Side-chain requirements of a minibinder against a pentapeptide repeat protein

A tryptophan, the only one in the target chain, occupied a loop at the heart of the binding site, flanked by nonpolar side chains and a strand edge available for hydrogen bonding. The target was a pentapeptide repeat-containing protein from Streptosporangiales, and the binder was a miniprotein of 64 residues. All structures and all effects on binding came from computation, not from measurement.

Target sequence: MQADGSVFDGCTYGLLKVEGGDWSYVGLAGADLRGSVFRGTRLREADLSGARLEGAELRRADLSGASLRGADLTRCDLRGSDLSTLDPLTVTLKNAIIDPFQATVVAGALGLDVRE

Starting binder sequence: MSLEEAIERAKEYLQALLQLPRERRGRYFVASEEVYEEDGRVYVRATVIDAGGDVSIVEVEVPQ

In silico complex, binder last:
Amino acid sequence: MQADGSVFDGCTYGLLKVEGGDWSYVGLAGADLRGSVFRGTRLREADLSGARLEGAELRRADLSGASLRGADLTRCDLRGSDLSTLDPLTVTLKNAIIDPFQATVVAGALGLDVRE
Amino acid sequence: MSLEEAIERAKEYLQALLQLPRERRGRYFVASEEVYEEDGRVYVRATVIDAGGDVSIVEVEVPQ
């Protein structure tokens, strides 16, 4: 499903901030969310496929089962979020900000055997 | 666009976000809404409650 960009016309760079709450299963495919903030938000099984998330913040978010295929996460701050179901080969991650634990999760998703 | 018009547009944007499709989820309800200024920027902030009782703070910056 396509978000209707004409209602939002792209004038809201980082204008949306969501803190907390349960937004699981929300349909945001293709949405322009550049610079937006989702902090501590449950986004389980949300459809974020193709979403534009450059410079966005997805901090402490529960992204379990969310679809991010084709999303642009360039410079996105992902620290504290559950990335356990992210397929790193299907998204753009250039300069995305992650913490060291998440680095091990991403490495594991790429097939690396992470050890102490 | 006047500030008042920009605020109303931001409120419309917030309402549209609450209408986004959500498989197997109930509707959001706006419990409160306020307009405030911080560091020269104007925001519309809403407290939103879903059918399950979970609370979100949703904020939209007013374009200027």
């Amino acid at each position: 499903m396509q978000a209707d960009g004409s209602v939002f016309d792209g004038c809201t760079y980082g204008l949306l901030k969501v803190e907390g709450g349960d937004w699981s299963y929300v349909g945001l495919a293709g949405a322009d969310l550049r610079g937006s903030v989702f902090r501590g938000t449950r986004l389980r099984e949300a459809d974020l496929s193709g979403a534009r998330l450059e410079g966005a913040e997805l901090r402490r978010a529960d992204l379990s089962g969310a679809s991010l295929r084709g999303a642009d996460l360039t410079r996105c701050d992902l620290r504290g979020s559950d990335l356990s179901t992210l397929d790193p080969l299907t998204v753009t991650l250039k300069n995305a900000i992650i913490d060291p634990f998440q680095a091990t999760v991403v490495a594991g998703a790429l097939g690396l055997d992470v050890r102490e | 666009m006047s500030l008042e018009e920009a605020i109303e547009r931001a409120k419309e944007y917030l309402q549209a976000l609450l209408q986004l499709p959500r498989e197997r989820r109930g509707r959001y309800f706006v419990a409160s809404e306020e307009v405030y200024e911080e560091d020269g920027r104007v925001y519309v902030r809403a407290t939103v409650i879903d059918a399950g009782g979970d609370v979100s703070i949703v904020e939209v910056e007013v374009p200027q």

In the starting model, the binder's third strand paired with the target backbone between Leu15 and Gly21. Its first helix lay against target Phe8, Leu16, Val26 and Leu28, and the following loop and first strand met target Asp22, Trp23 and Tyr25. Each design carried one substitution in the binder and was compared with the parent, meaning the best design up to that point.

1. Leu20, which ended the binder's first helix and rested on target Val26 and Leu28, was changed to Val. The substitution was predicted to be deleterious, and the parent was retained. Valine still touched target Val26 but exchanged Leu28 for Asp4 and Gly5, and the salt bridge from binder Asp54 to target Arg42 was lost. The shorter, β-branched side chain probably suited both the nonpolar patch and the helix less well.

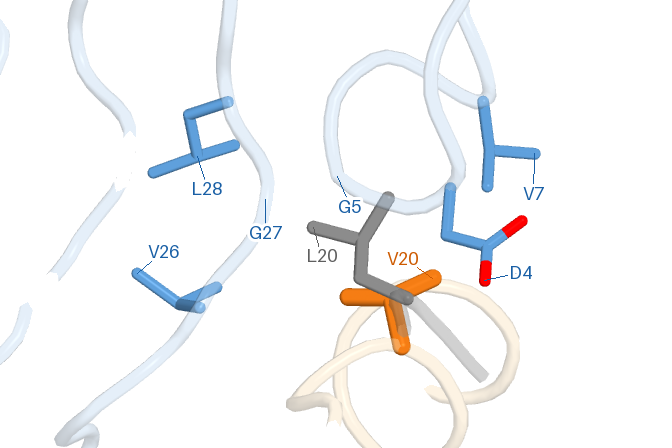
Binder Leu20 to Val near target Asp4, Gly5, Val26 and Leu28, with the old side chain in gray, the new one in orange and target residues in blue. Throughout, dashed lines are the polar contacts of just the one model drawn; the text goes by what most predictions agree on, which may be fewer bonds.

2. In the first strand, binder Tyr28 hydrogen-bonded to the backbone of target Asp22 and leaned on Trp23. Changing Tyr28 to Arg was predicted to be neutral, and the substitution was not adopted. Arginine reproduced both interactions, although binder Ser56 lost its hydrogen bond to target Gly20. A long side chain ending in a hydrogen-bond donor could apparently stand in for tyrosine.

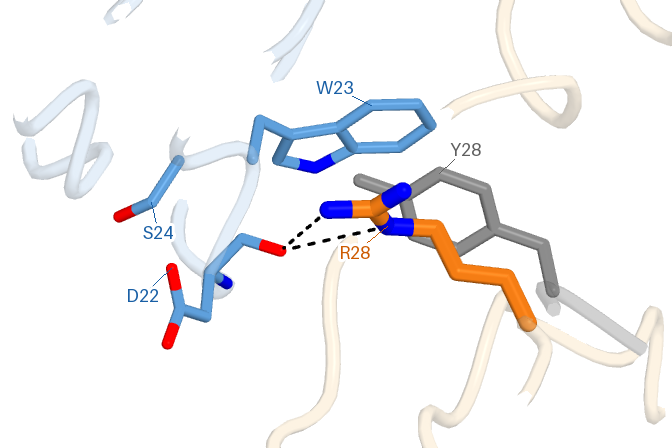
Binder Tyr28 to Arg, with target Asp22, Trp23 and Ser24.

3. Binder Leu17, in contact with target Leu16 from the first helix, was changed to Gln. The predicted effect was strongly harmful, and the parent stood. The binder could no longer be placed reliably on the target, so no new contacts could be assigned. A polar amide may have been costly to bury against this nonpolar surface.

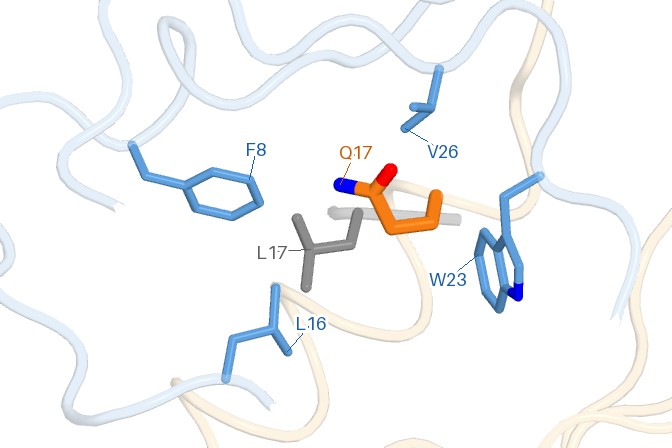
Binder Leu17 to Gln, with target Phe8, Leu16, Trp23 and Val26.

4. This design changed Tyr43 to Arg in the binder's second strand, where the tyrosine had no persistent contact with the target. It was predicted to be harmless but offered no advantage, and was not carried forward. The arginine lay near the like charge of target Lys17, while binder Leu18 and Pro21 gained contact with target Trp23 and Val26, respectively. Any repulsion was presumably weak or offset elsewhere.

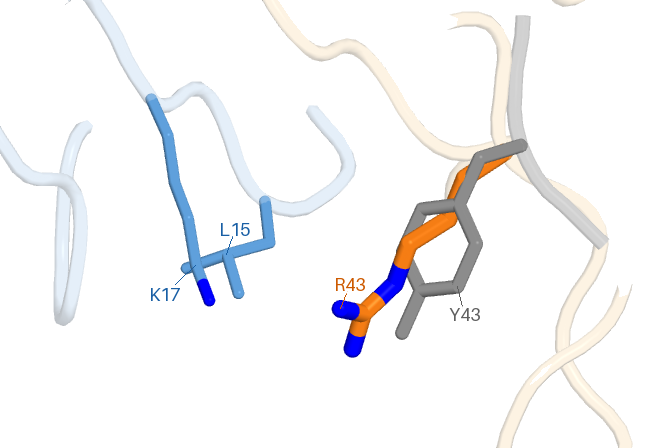
Binder Tyr43 to Arg, with target Leu15 and Lys17.

5. Binder Leu17, the helical neighbor of target Leu16, was changed to Lys. This was predicted to be severely deleterious and was discarded. No dependable model of the complex emerged. As with glutamine, the likely difficulty was a polar group among hydrophobic residues, here with a full charge to desolvate.

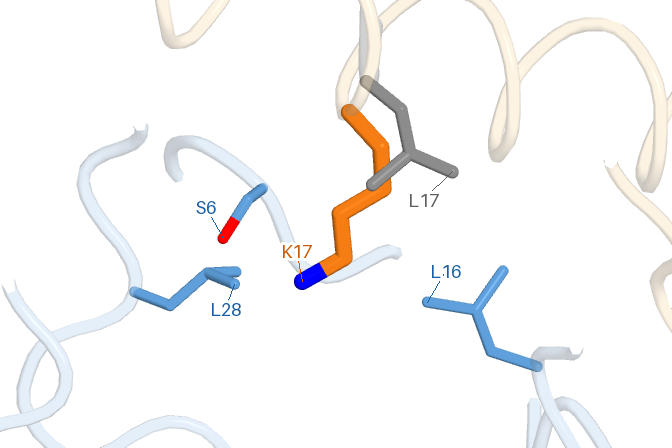
Binder Leu17 to Lys, with target Ser6, Leu16 and Leu28.

6. Changing Leu20 to Pro replaced the binder side chain that lay on target Val26 and Leu28. The design was predicted to be very harmful to binding and was dropped, its position on the target being uncertain. Proline lacks both a backbone amide hydrogen and the reach of leucine, so it may have distorted the end of the helix while uncovering the patch.

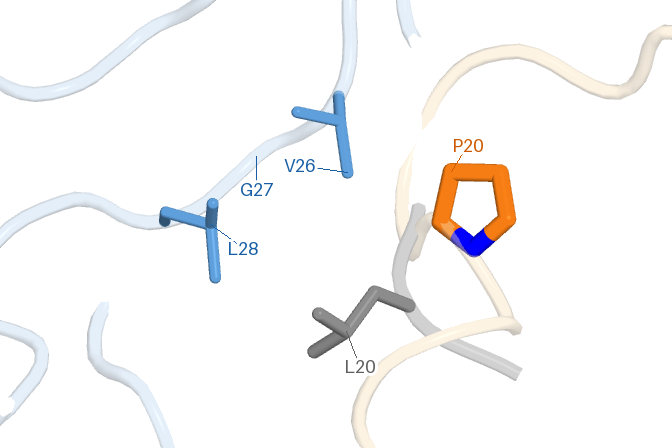
Binder Leu20 to Pro, superimposed on the parent's pose, with target Val26, Gly27 and Leu28.

7. Leu18 of the binder's first helix, which only grazed target Trp23, was changed to Asn. A large deleterious effect was predicted, and the parent was kept. The variant had no well-defined binding mode, which the marginal original contact did not explain. Leucine may have supported the binder's own fold, and asparagine is also a poor helix former.

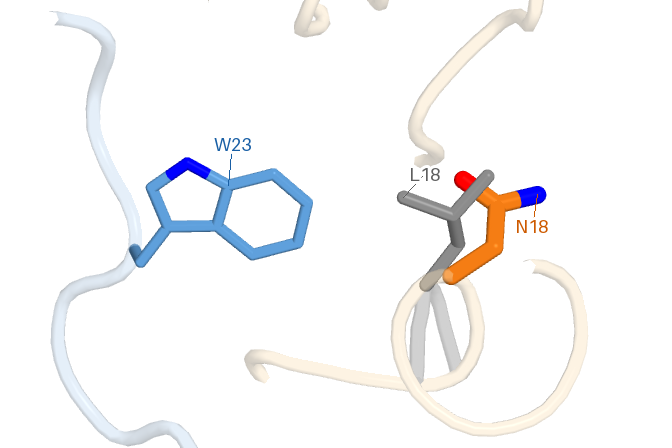
Binder Leu18 to Asn, with target Trp23.

8. Binder Tyr28, which engaged the backbone of target Asp22 and lay against Trp23, was changed to Val. The substitution was predicted to be highly harmful and was rejected. No trustworthy arrangement of the two chains was found. Valine suits a strand, but it lacks the length and the donor group shared by tyrosine and arginine, suggesting that one or both mattered.

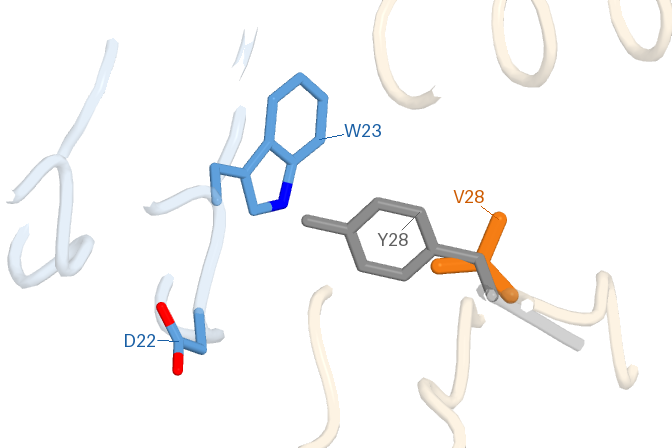
Binder Tyr28 to Val, with target Asp22 and Trp23.

9. The substitution of Leu18 to Lys altered the binder residue at the fringe of target Trp23. It was predicted to be strongly deleterious, leaving the parent in place and the variant's bound geometry unresolved. Because lysine is well tolerated in helices, loss of hydrophobic character was a better common explanation for this design and the asparagine variant than helix propensity.

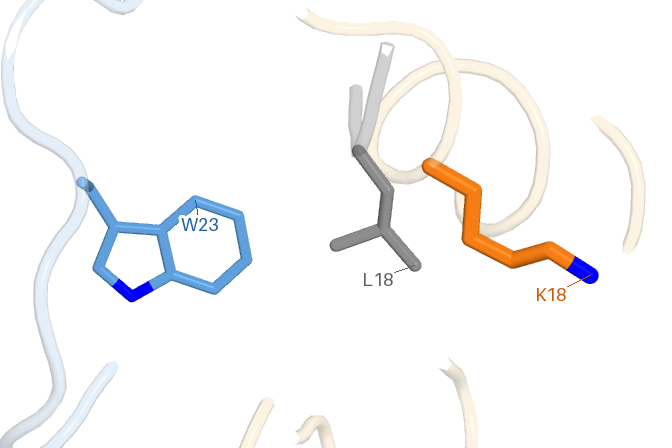
Binder Leu18 to Lys, with target Trp23.

10. In the third strand, binder Val58 sat against target Val18 and Trp23. Changing Val58 to Asp was predicted to be severely harmful, and the design was set aside without a reliable bound structure. Aspartate would have brought a charge into a nonpolar contact, and its low strand propensity may also have weakened the backbone pairing.

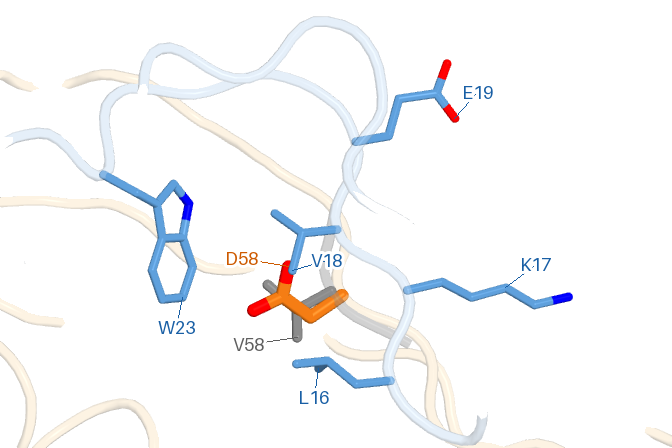
Binder Val58 to Asp, overlaid on the parent's pose, with target Leu16 through Glu19 and Trp23.

11. Arg25, in the loop after the binder's first helix, was changed to Gln. The arginine had formed a salt bridge with target Asp22 and touched Tyr25. The substitution was predicted to be beneficial, and this design became the parent. Glutamine made no lasting target contact, but binder Leu18 settled against target Trp23, binder Pro21 met target Val26, and binder Leu20 formed a backbone hydrogen bond with target Gly27. The benefit was probably indirect, with release of the loop allowing its neighbors to seat better.

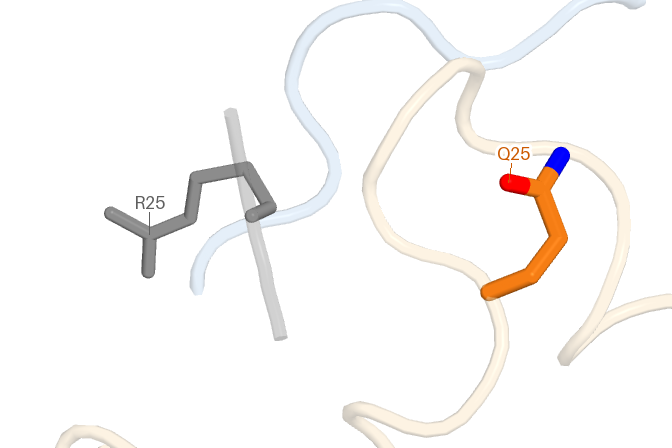
Binder Arg25 to Gln, with the earlier binder superimposed on the new pose and no target residue near enough to be drawn.

12. Binder Glu61, which touched target Gly14 and paired with the backbone of Leu15, was changed to Gln. This third-strand substitution was predicted to be helpful and was carried forward with Gln25. Glutamine preserved the pairing, rested on target Leu15 and hydrogen-bonded to the backbone of target Tyr13 and Gly14. Among other shifts, binder Ala16 reached target Val7 and binder Leu17 left target Phe8. Unlike a carboxylate, an amide can donate hydrogen bonds to backbone carbonyls, which plausibly explained the gain.

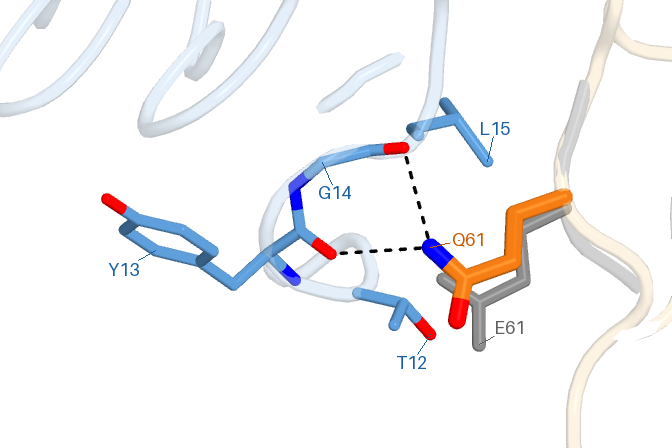
Binder Glu61 to Gln, with target Thr12, Tyr13, Gly14 and Leu15.

13. Binder Leu17, which in this parent lay against target Trp23, was changed to Ile. The prediction was strongly deleterious, and leucine was retained. Isoleucine touched both Leu16 and Trp23 of the target, but binder Tyr13 and Ala16 lost their contacts with target Phe8 and Val7, and binder Arg22 lost a hydrogen bond to target Tyr25. Branching close to the backbone may have displaced the helix, so hydrophobicity alone appeared insufficient.

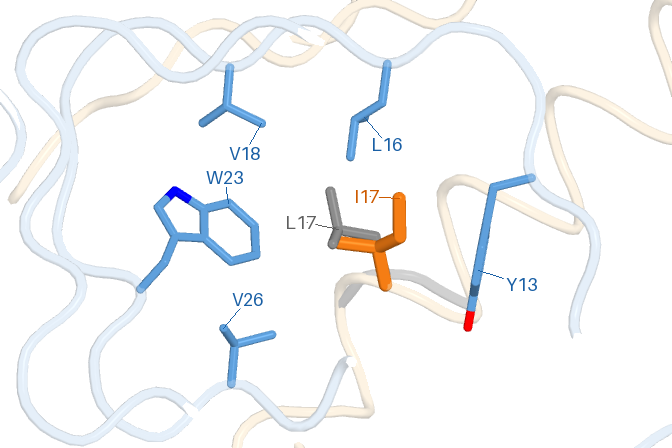
Binder Leu17 to Ile, with target Leu16, Val18, Trp23 and Val26.

14. This design changed Glu59 to Gln, at a binder position whose backbone paired with target Lys17. It was predicted to be harmful and was not kept. The pairing survived and glutamine lay along the lysine, while binder Leu20 lost contact with target Phe8. These contacts offered no clear explanation, although a longer-range attraction between glutamate and lysine may have been removed.

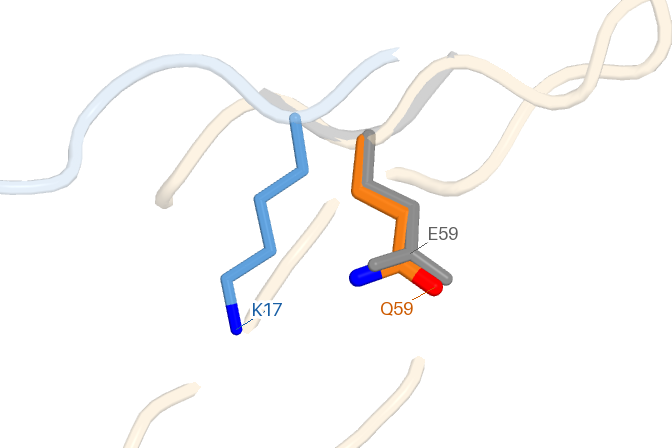
Binder Glu59 to Gln, with target Lys17.

15. Just beyond the first helix, binder Pro21 nestled against target Trp23 and Val26. Changing Pro21 to Met was predicted to be highly deleterious, so the parent remained. Methionine kept only the Trp23 contact, binder Leu18 left that tryptophan, and the backbone hydrogen bonds from binder Leu20 and Arg22 to target Gly27 and Tyr25 disappeared. The rigid proline had probably held the loop in a shape suited to those bonds.

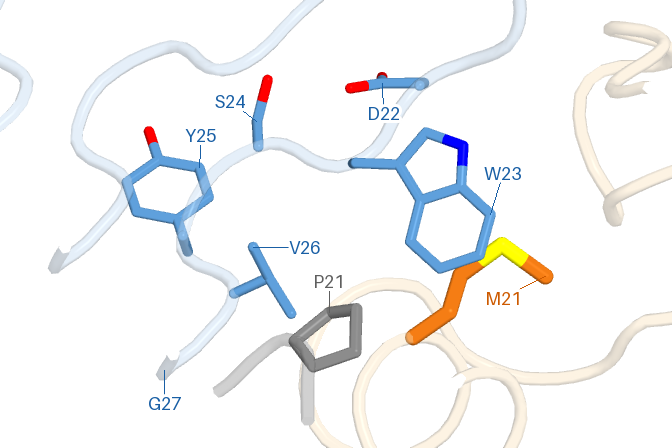
Binder Pro21 to Met, with target Asp22 through Gly27.

16. Binder Leu17, still resting on target Trp23, was changed to Trp. The substitution was predicted to be beneficial and was adopted. The indole contacted target Phe8, Leu16, Val18, Trp23, Val26, Leu28 and Phe38. Binder Gln19 and Gln25 gained hydrogen bonds to target Gln2, while binder Gln61 lost its bond to target Tyr13. Tryptophan seemed to fill a hydrophobic hollow that leucine had only partly occupied, without the polarity of glutamine and lysine or the β-branching of isoleucine.

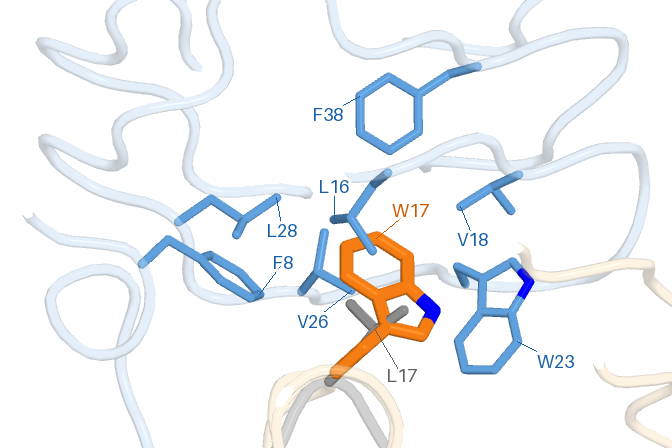
Binder Leu17 to Trp, with target Phe8, Leu16, Val18, Trp23, Val26, Leu28 and Phe38.

The best design overall combined Arg25 to Gln, Glu61 to Gln and Leu17 to Trp. Its interface was modelled with confidence, and it was predicted to bind far better than the starting design.

Final binder sequence: MSLEEAIERAKEYLQAWLQLPRERQGRYFVASEEVYEEDGRVYVRATVIDAGGDVSIVEVQVPQ

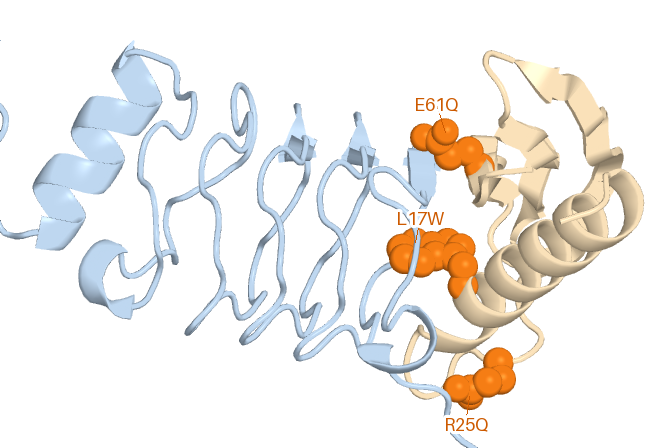
The whole final complex, with the target in pale blue, the binder in pale orange and the side chains that differ from the start as orange spheres.

Taken together, the predictions favored a binder that filled the hydrophobic hollow beside target Trp23 with a large aromatic side chain at position 17, where polar, charged and β-branched replacements all fared badly. Around this anchor they favored leucine at binder positions 18 and 20, proline at 21, and a long hydrogen-bond donor, tyrosine or arginine, at 28. They disfavored polar residues at 18, valine or proline at 20, flexible methionine at 21 and short valine at 28.

Along the binder's paired strand, the predictions favored nonpolar valine over aspartate at 58, glutamate at 59 opposite target Lys17, and glutamine at 61 beside the backbone of target Gly14. The same exchange of acid for amide thus had opposite predicted effects two residues apart. Binder position 43 tolerated arginine, and glutamine was preferred at 25 despite the loss of that residue's salt bridge. In these models, the target chiefly rewarded well-fitted nonpolar packing and hydrogen bonds to its backbone.